Nanobody design against an XRE family transcriptional regulator from Parafrankia sp. EUN1f

This site on the XRE family transcriptional regulator from Parafrankia sp. EUN1f posed a mixed chemical problem. A binder had to meet an exposed strand edge, a hydrophobic patch, and both acidic and basic side chains. The structures and binding outcomes described here all came from a predictive model, and none was measured.

Target sequence, possibly one domain of the protein: MMAVMASTTVRVDGTEIRRRRIWLRYPQREMAAKIGMDQGYLSRLECGRRDRVSVQMLARIEAHLGRLDEPASTPRPSIPVESS

Starting nanobody: QVQLVESGGGLVQTGGSLRLSCAASGRTSSIGTMGWFRQAPGKEREFVSSILLILGRTFYANSVKGRFTISRDNAKNTVYLQMNSLKAEDTAVYYCAASLEAILRASRPSDYDYWGQGTQVTVSS

The predicted pose of the binder on its target:
């Protein structure tokens, strides 16, 4: 079943992704670049127009925002992420 | 088509434990998510717990977190709800549910495609 794992998508709550990103003061374009996602797709995900990501992309999102199935535990950094 | 059958309900005293089982049959390979809901008389159906099968991720309503544990048998199409430290407010009919989608935090009844018949849990003092 290896091919199934590689192509599997998971439905996620994009409003939680947006809330956490904004809490961390993480600009949307910069997060999209870091996780390797098209910024337009990230925007549609966060507004609820899309709701699926691959298992691999979920892992990248969670590396930046914490596990989405748990309460947010990442403290707000004292220096904004990717300030410009 | 998927069929779900709950078992393990019954009468138990406050502070006691019960373990519910939900056996899935039919086209079970297409199930992405399973969950437990409960409904007390005169109330709306309430989310209890869910498990995203591909990742083994679990999610719980705040009212049961720390007391209830959802799990699955890796070799069988069965999920369990271990209920510890039971309280009078846990009295309800418990329903197993299954979704054909893989959903992180599947807490809404509308997330689920198939439902069991329910099993009664009664907690007495």
């Amino acid at each position: 079943m290896m091919a199934v794992m590689a192509s599997t998508t998971v439905r996620v709550d994009g409003t939680e992704i947006r809330r956490r990103r904004i809490w961390l003061r993480y600009p949307q374009r910069e997060m999209a670049a870091k996780i390797g996602m098209d910024q337009g797709y990230l925007s549609r995900l966060e507004c609820g127009r899309r709701d699926r990501v691959s298992v691999q992309m979920l892992a990248r999102i969670e590396a930046h925002l914490g596990r989405l199935d748990e309460p947010a535990s990442t403290p707000r950094p004292s220096i904004p992420v990717e300030s410009s | 088509q998927v069929q779900l059958v709950e078992s393990g309900g019954g009468l138990v005293q406050t502070g006691g434990s019960l373990r519910l089982s939900c056996a899935a049959s039919g086209r079970t390979s297409s199930i992405g998510t399973m969950g437990w809901f409960r409904q007390a008389p005169g109330k709306e159906r309430e989310f209890v717990s869910s498990i995203l099968l591909i990742l083994g991720r679990t999610f719980y309503a705040n009212s049961v977190k720390g007391r209830f544990t959802i799990s699955r048998d890796n070799a069988k199409n069965t999920v369990y709800l271990q209920m510890n430290s039971l309280k009078a407010e846990d009295t309800a009919v418990y329903y197993c549910a299954a979704s054909l989608e893989a959903i992180l935090r599947a807490s809404r009844p509308s997330d689920y495609d198939y439902w069991g018949q329910g099993t009664q849990v009664t907690v007495s003092s």

Numbering is sequential along each chain and follows no antibody scheme. At the start, the binder's CDR3 paired with the target strand through backbone hydrogen bonds at Arg11. CDR2 rested against target Met5 and Val10 and reached the acidic Glu62 and Asp69. Each candidate was built on the running best and compared with it.

1. Arginine in place of Ile103, in CDR3, was predicted to be severely damaging. Isoleucine had lain against target Arg11, and the swap put one positive charge beside another. The pose shifted and binder Asp111 lost its salt bridge to that arginine, although Leu104 gained contact with target Val10. Repulsion was the likely cause.

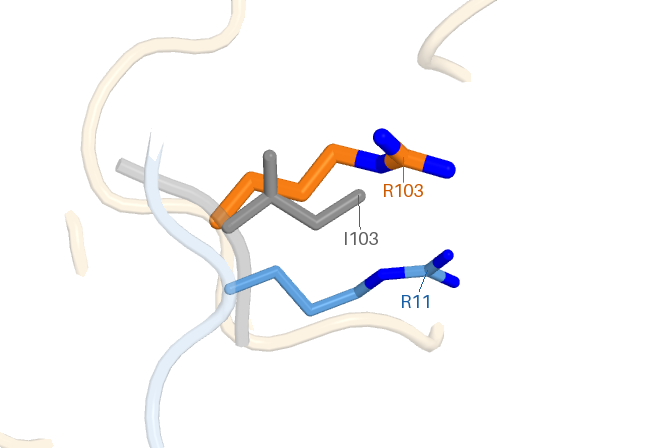
Arginine in place of Ile103 near target Arg11, with the old side chain gray, the new one orange and target residues blue. Dashes in these pictures mark polar contacts in a single prediction; the description keeps to bonds found in a majority of the models.

2. With glycine in place of Ile54, in CDR2, the candidate was expected to be a weaker binder. Isoleucine had covered Met5 on a target helix, whereas glycine made no lasting contact, and binder Leu104 also left target Leu58. Lost hydrophobic surface or a more flexible loop could have been responsible.

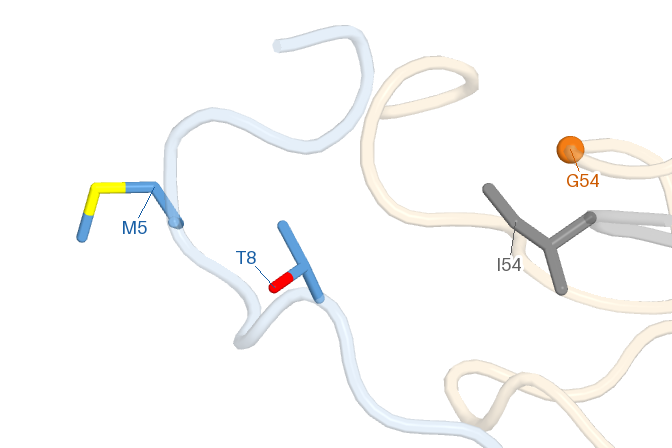
Glycine in place of Ile54, with target Met5 and Thr8.

3. Lysine in place of Arg105, in CDR3, was predicted to be advantageous and entered the running best. Both side chains were positive and both leaned on Asp69 in a target loop. Binder Leu104 lost its contact with target Leu58, so the contacts offered no explanation for the gain.

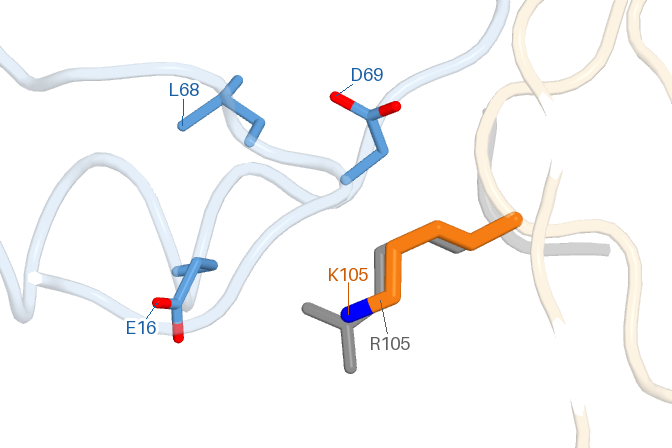
Lysine in place of Arg105, with target Glu16, Leu68 and Asp69.

4. Threonine in place of Leu55, in CDR2, made the candidate much less likely to bind, by the model. Leucine had grazed target Met5, Val55 and Leu58, while threonine settled against Val55 in a shifted pose. Binder Met34 and Asn77 picked up target Met2, and binder Arg57 no longer lay against target Arg67. The larger, nonpolar leucine may have helped to seat the loop.

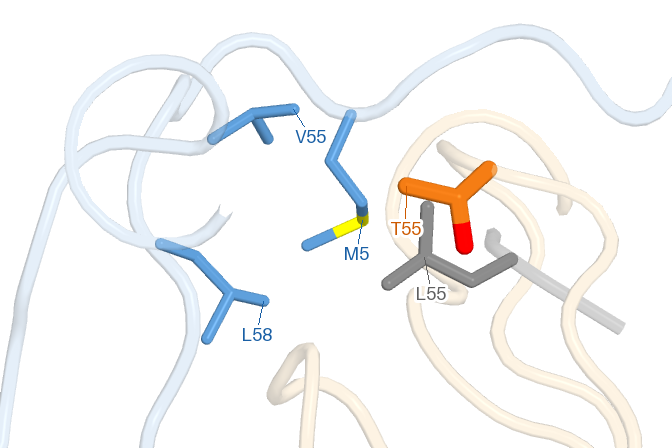
Threonine in place of Leu55, with target Met5, Val55 and Leu58.

5. Proline in place of Phe59, in CDR2, was expected to give a stronger binder and was carried forward. Each residue only brushed target Asp69, but binder Leu104 regained its contact with target Leu58. Proline restricts the backbone, so the benefit may have come indirectly through loop shape.

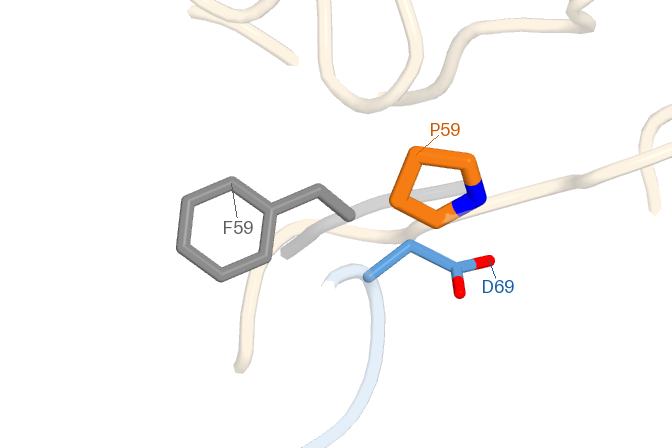
Proline in place of Phe59, with target Asp69.

6. Glutamate in place of Leu53 in CDR2, with leucine in place of Glu101 and lysine in place of Arg108 in CDR3, was predicted to be damaging. Glu101 had formed salt bridges with target Arg11 and Arg52, which leucine scarcely reached. Position 53 held no contact either way, and Lys108 left the neighborhood of target Arg11. The lost bridges were the likeliest cause, though no swap was isolated.

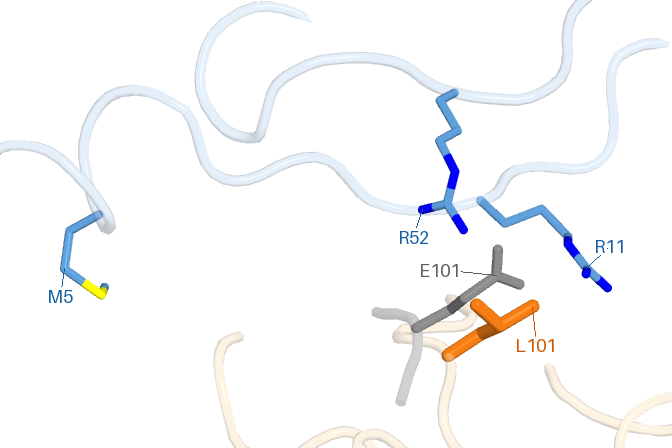
Leucine in place of Glu101, with target Met5, Arg11 and Arg52.

7. A candidate with asparagine in place of Leu52 and serine in place of Thr58 in CDR2, plus methionine in place of Leu100 in CDR3, was expected to be a far weaker binder. The polar asparagine kept little of leucine's contact with target Val10, which binder Leu55 took up as the pose moved. Position 58 lost a glancing contact with target Asp69, and position 100 stayed unengaged. Poorer nonpolar packing at position 52 was a plausible contributor.

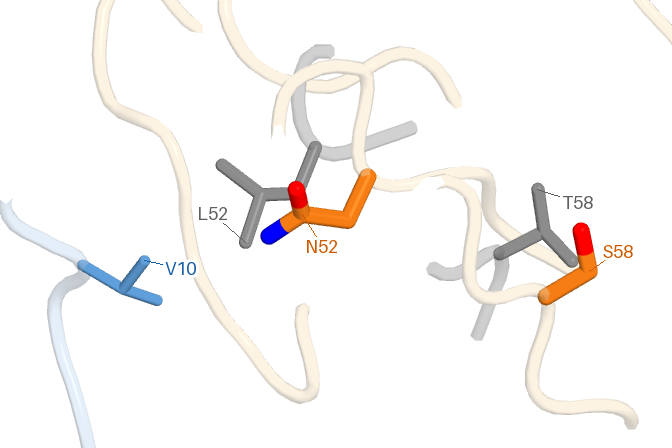
Asparagine in place of Leu52 and serine in place of Thr58, with target Val10.

8. Isoleucine in place of Thr33, in CDR1, left the candidate less likely to bind, by the model. Neither residue touched the target consistently, so the contacts did not account for the loss.

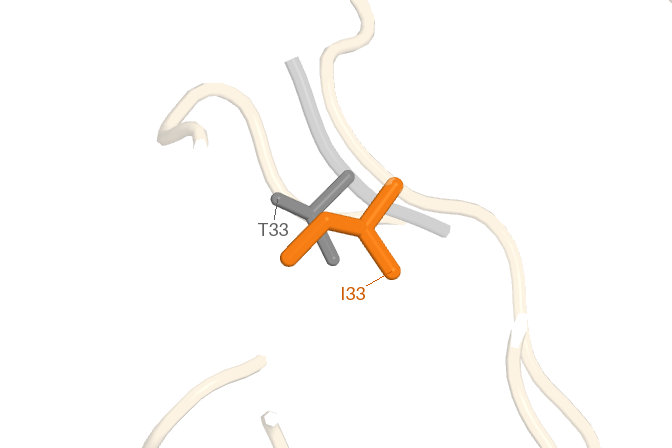
Isoleucine in place of Thr33, with no target residue near enough to draw.

9. Arginine in place of Lys105, a reversal of the earlier CDR3 swap, was predicted to be tolerated, and the running best kept lysine. By now lysine only skimmed target Asp69, whereas arginine hydrogen-bonded to that residue's backbone and met target Pro71. The added contacts brought no clear benefit, and lysine's earlier advantage seemed to depend on context.

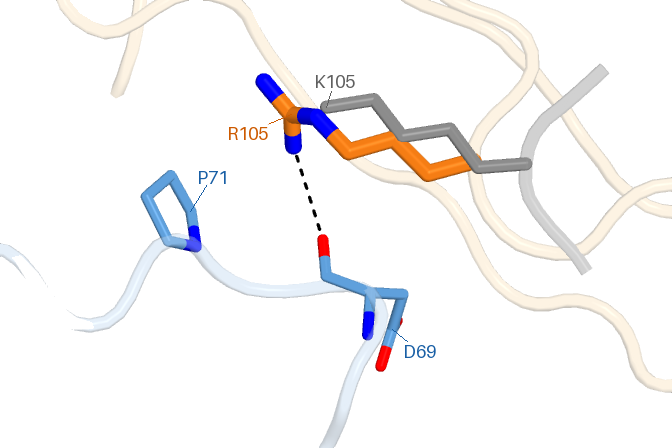
Arginine in place of Lys105, with target Asp69 and Pro71.

10. Methionine in place of Arg57 and serine in place of Thr58 in CDR2, together with leucine in place of Glu101 in CDR3, were predicted to be highly damaging. The candidate could not be placed reliably on the target. Arg57 had bridged to target Glu62 and Asp69, Glu101 had bridged to target Arg11 and Arg52, and Thr58 had only grazed target Asp69. Removing both charged anchors probably contributed.

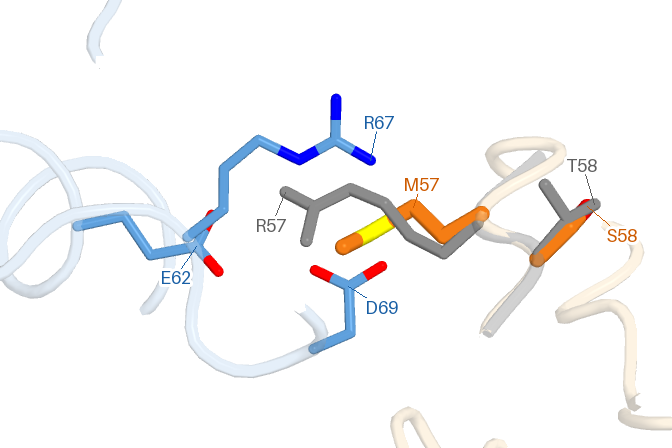
Methionine in place of Arg57 and serine in place of Thr58, laid onto the earlier design's pose, with target Glu62, Arg67 and Asp69.

11. Isoleucine in place of Arg57 alone was expected to give a much weaker binder. It still touched target Asp69, but lost the salt bridges to target Glu62 and Asp69 and the packing against target Arg67. The long, positive side chain apparently gained far more from the acidic pair than it paid for lying near another arginine.

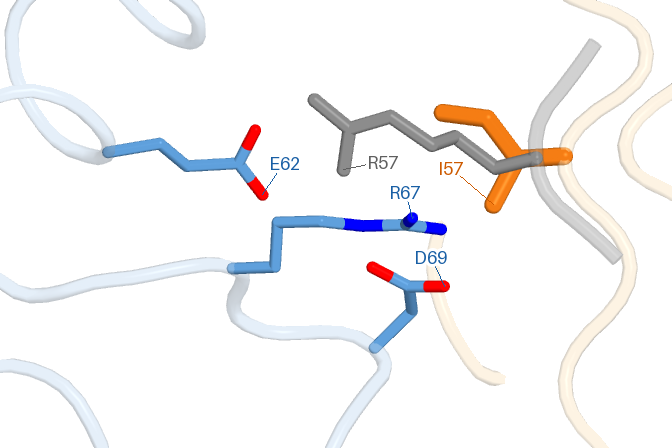
Isoleucine in place of Arg57, with target Glu62, Arg67 and Asp69.

12. With isoleucine in place of Ser29 in CDR1, and isoleucine in place of Ala102 and tryptophan in place of Arg108 in CDR3, binding was far less likely, by the model. The pose shifted, yet Ile102 kept alanine's contact with target Val10 and its backbone hydrogen bond to target Arg11. Ile29 and Trp108 made no persistent contact. A branched side chain may have fitted poorly at position 102, but the contacts singled out no swap.

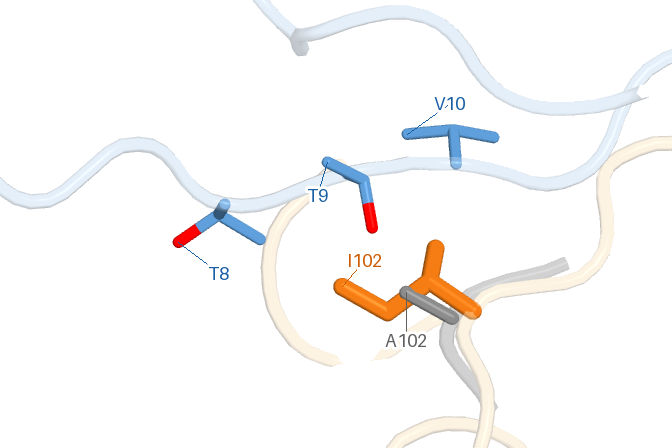
Isoleucine in place of Ala102, with the old binder laid onto the new pose, beside target Thr8, Thr9 and Val10.

13. Serine in place of Leu53, in CDR2, was predicted to be tolerated but was not kept. Neither side chain engaged the target steadily, which was consistent with a small polar residue serving about as well as a hydrophobic one.

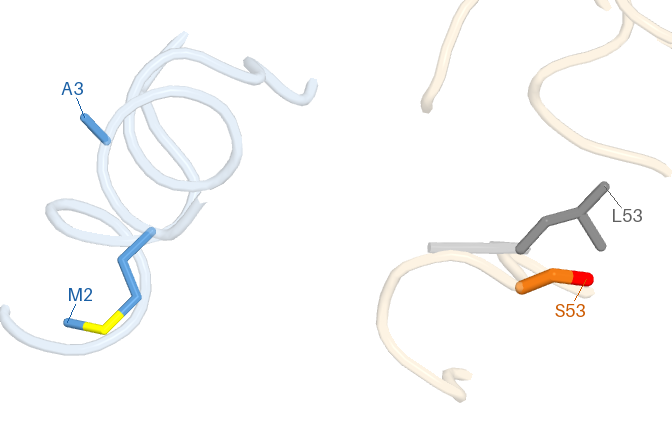
Serine in place of Leu53, with target Met2 and Ala3.

14. Phenylalanine in place of Ser29, in CDR1, left expected binding about the same, and the running best stood. Like serine, the aromatic ring found no regular partner on the target, so its extra surface apparently went unused.

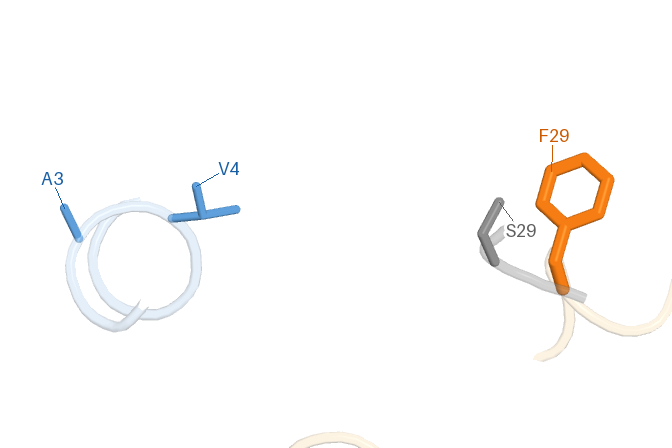
Phenylalanine in place of Ser29, with target Ala3 and Val4.

15. Threonine in place of Ser29, valine in place of Leu52 and isoleucine in place of Leu100, one in each CDR, were together predicted to be damaging. Valine lost leucine's contact with target Val10, and binder Arg57 lost its packing against target Asp69. Positions 29 and 100 remained without firm contacts. The pattern suggested, without isolating it, a need for reach as well as hydrophobicity at position 52.

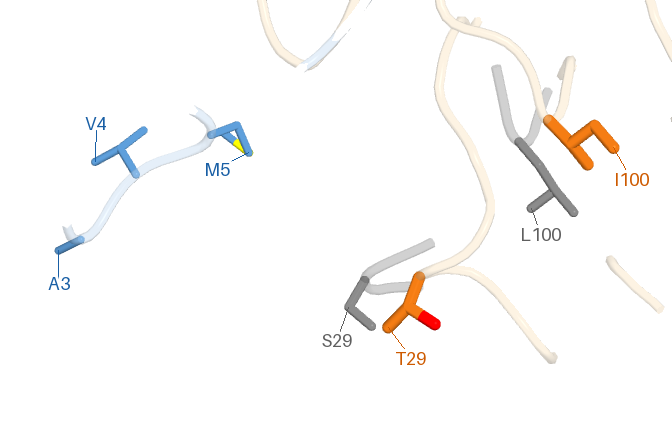
Threonine in place of Ser29 and isoleucine in place of Leu100, with target Ala3, Val4 and Met5.

16. Aspartate in place of Gly56 in CDR2, with asparagine in place of Ala102 and methionine in place of Asp111 in CDR3, was expected to give a stronger binder, and all three joined the running best. Asn102 kept alanine's contacts and added a hydrogen bond to the backbone of target Thr9. Met111 lay against target Arg11 where aspartate had formed a salt bridge, and Asp56 had no stable contact. Either the extra bond to the strand or the new packing could have helped.

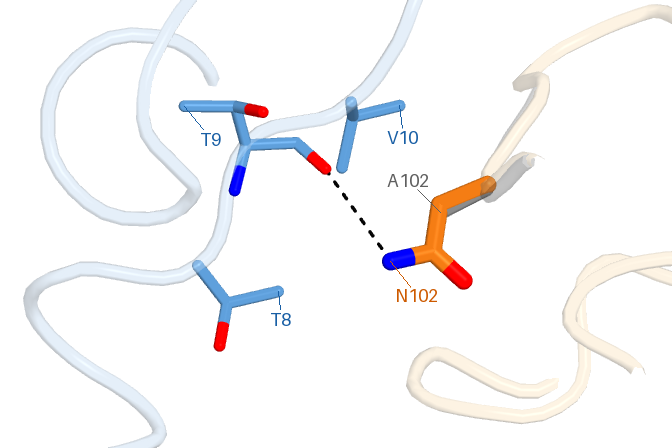
Asparagine in place of Ala102, with target Thr8, Thr9 and Val10.

17. Arginine in place of Asn102, in CDR3, was predicted to be tolerated, and asparagine stayed. Arginine preserved the contacts with target Thr9, Val10 and Arg11 and also reached Thr8. The position evidently had room for a long polar side chain, so size alone at this position was unlikely to explain candidate 12.

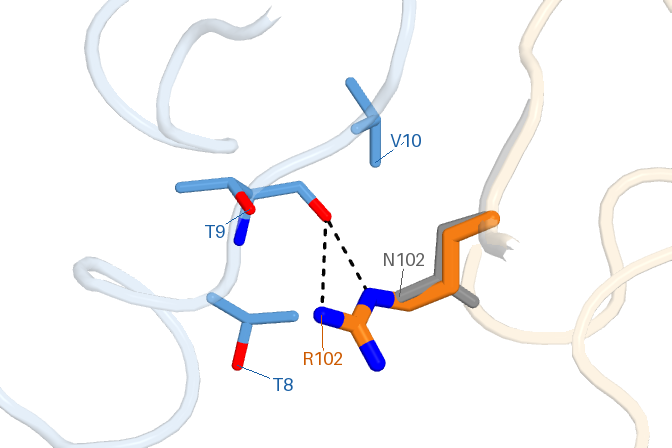
Arginine in place of Asn102, with target Thr8, Thr9 and Val10.

18. With methionine in place of Ile54, in CDR2, the candidate was about as likely to bind, by the model, and was not carried forward. Isoleucine by then made only light contact with target Met5, Thr8, Val10 and Val55, while methionine rested on Thr8. Set beside the glycine result, this suggested that nonpolar bulk mattered more than exact shape.

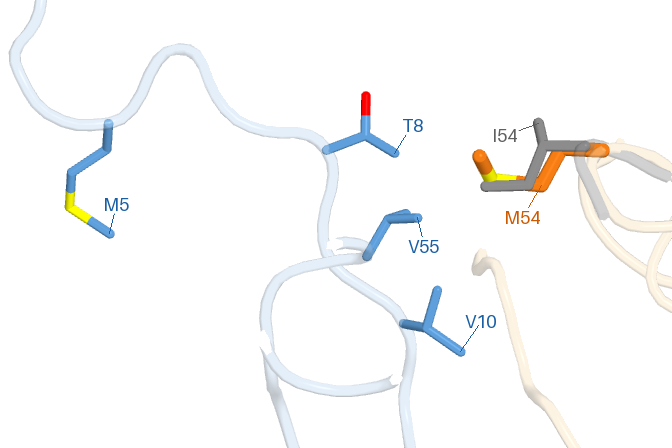
Methionine in place of Ile54, with target Met5, Thr8, Val10 and Val55.

19. Isoleucine in place of Leu52 and lysine in place of Leu55 in CDR2, with serine in place of Leu104 in CDR3, were predicted to be severely damaging. No dependable pose emerged. Leu104 had nestled among target Val12, Leu58, Leu68 and Asp69, while Leu52 had covered target Val10 and Leu55 had bordered the same hydrophobic surface. A small polar residue and a new charge probably suited that surface poorly, though the three effects could not be separated.

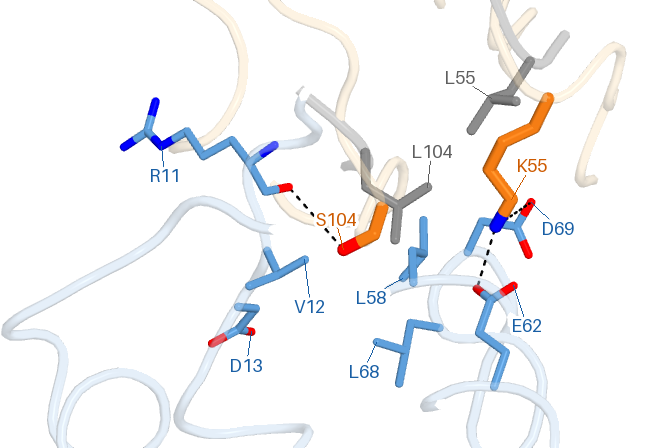
Serine in place of Leu104 and lysine in place of Leu55, with target residues including Val12, Leu58, Leu68 and Asp69.

The overall best was candidate 16: QVQLVESGGGLVQTGGSLRLSCAASGRTSSIGTMGWFRQAPGKEREFVSSILLILDRTPYANSVKGRFTISRDNAKNTVYLQMNSLKAEDTAVYYCAASLENILKASRPSMYDYWGQGTQVTVSS

It differed from the start by Asp56, Pro59, Asn102, Lys105 and Met111. It was expected to be a far stronger binder than the starting nanobody, and its interface was modelled with confidence.

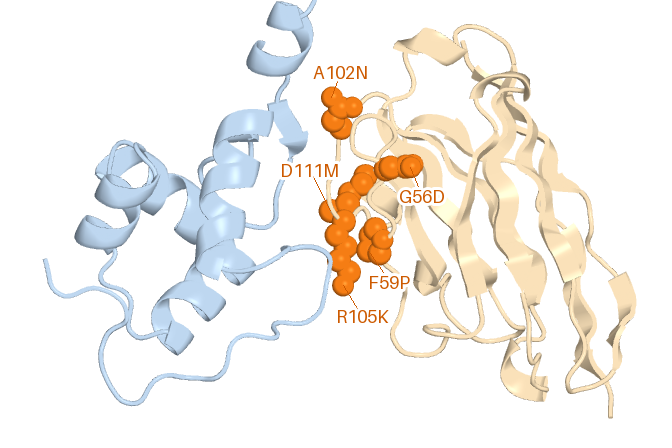
The whole final complex, with the target pale blue, the binder pale orange and side chains that differ from the start as orange spheres.

The predictions favored a binder that combined strand pairing, hydrophobic packing and two charged anchors. Binder positions 102 and 104 supplied the backbone hydrogen bonds to target Arg11, and asparagine or arginine at 102 also bonded to target Thr9. Binder Arg57, facing target Glu62 and Asp69, was the better-supported anchor. The case for Glu101, facing target Arg11 and Arg52, rested on combined swaps.

Around these, the predictions favored nonpolar binder side chains: isoleucine at 103, isoleucine or methionine at 54, leucine at 55 and, on evidence from combined swaps, leucine at 52 and 104. They also preferred proline to phenylalanine at 59 and threonine to isoleucine at 33, for less obvious reasons, while positions 29, 53 and 105 allowed some variation. They disfavored a positive charge at 103, neutral replacements for the anchors, and smaller or more polar residues over the target's hydrophobic patch.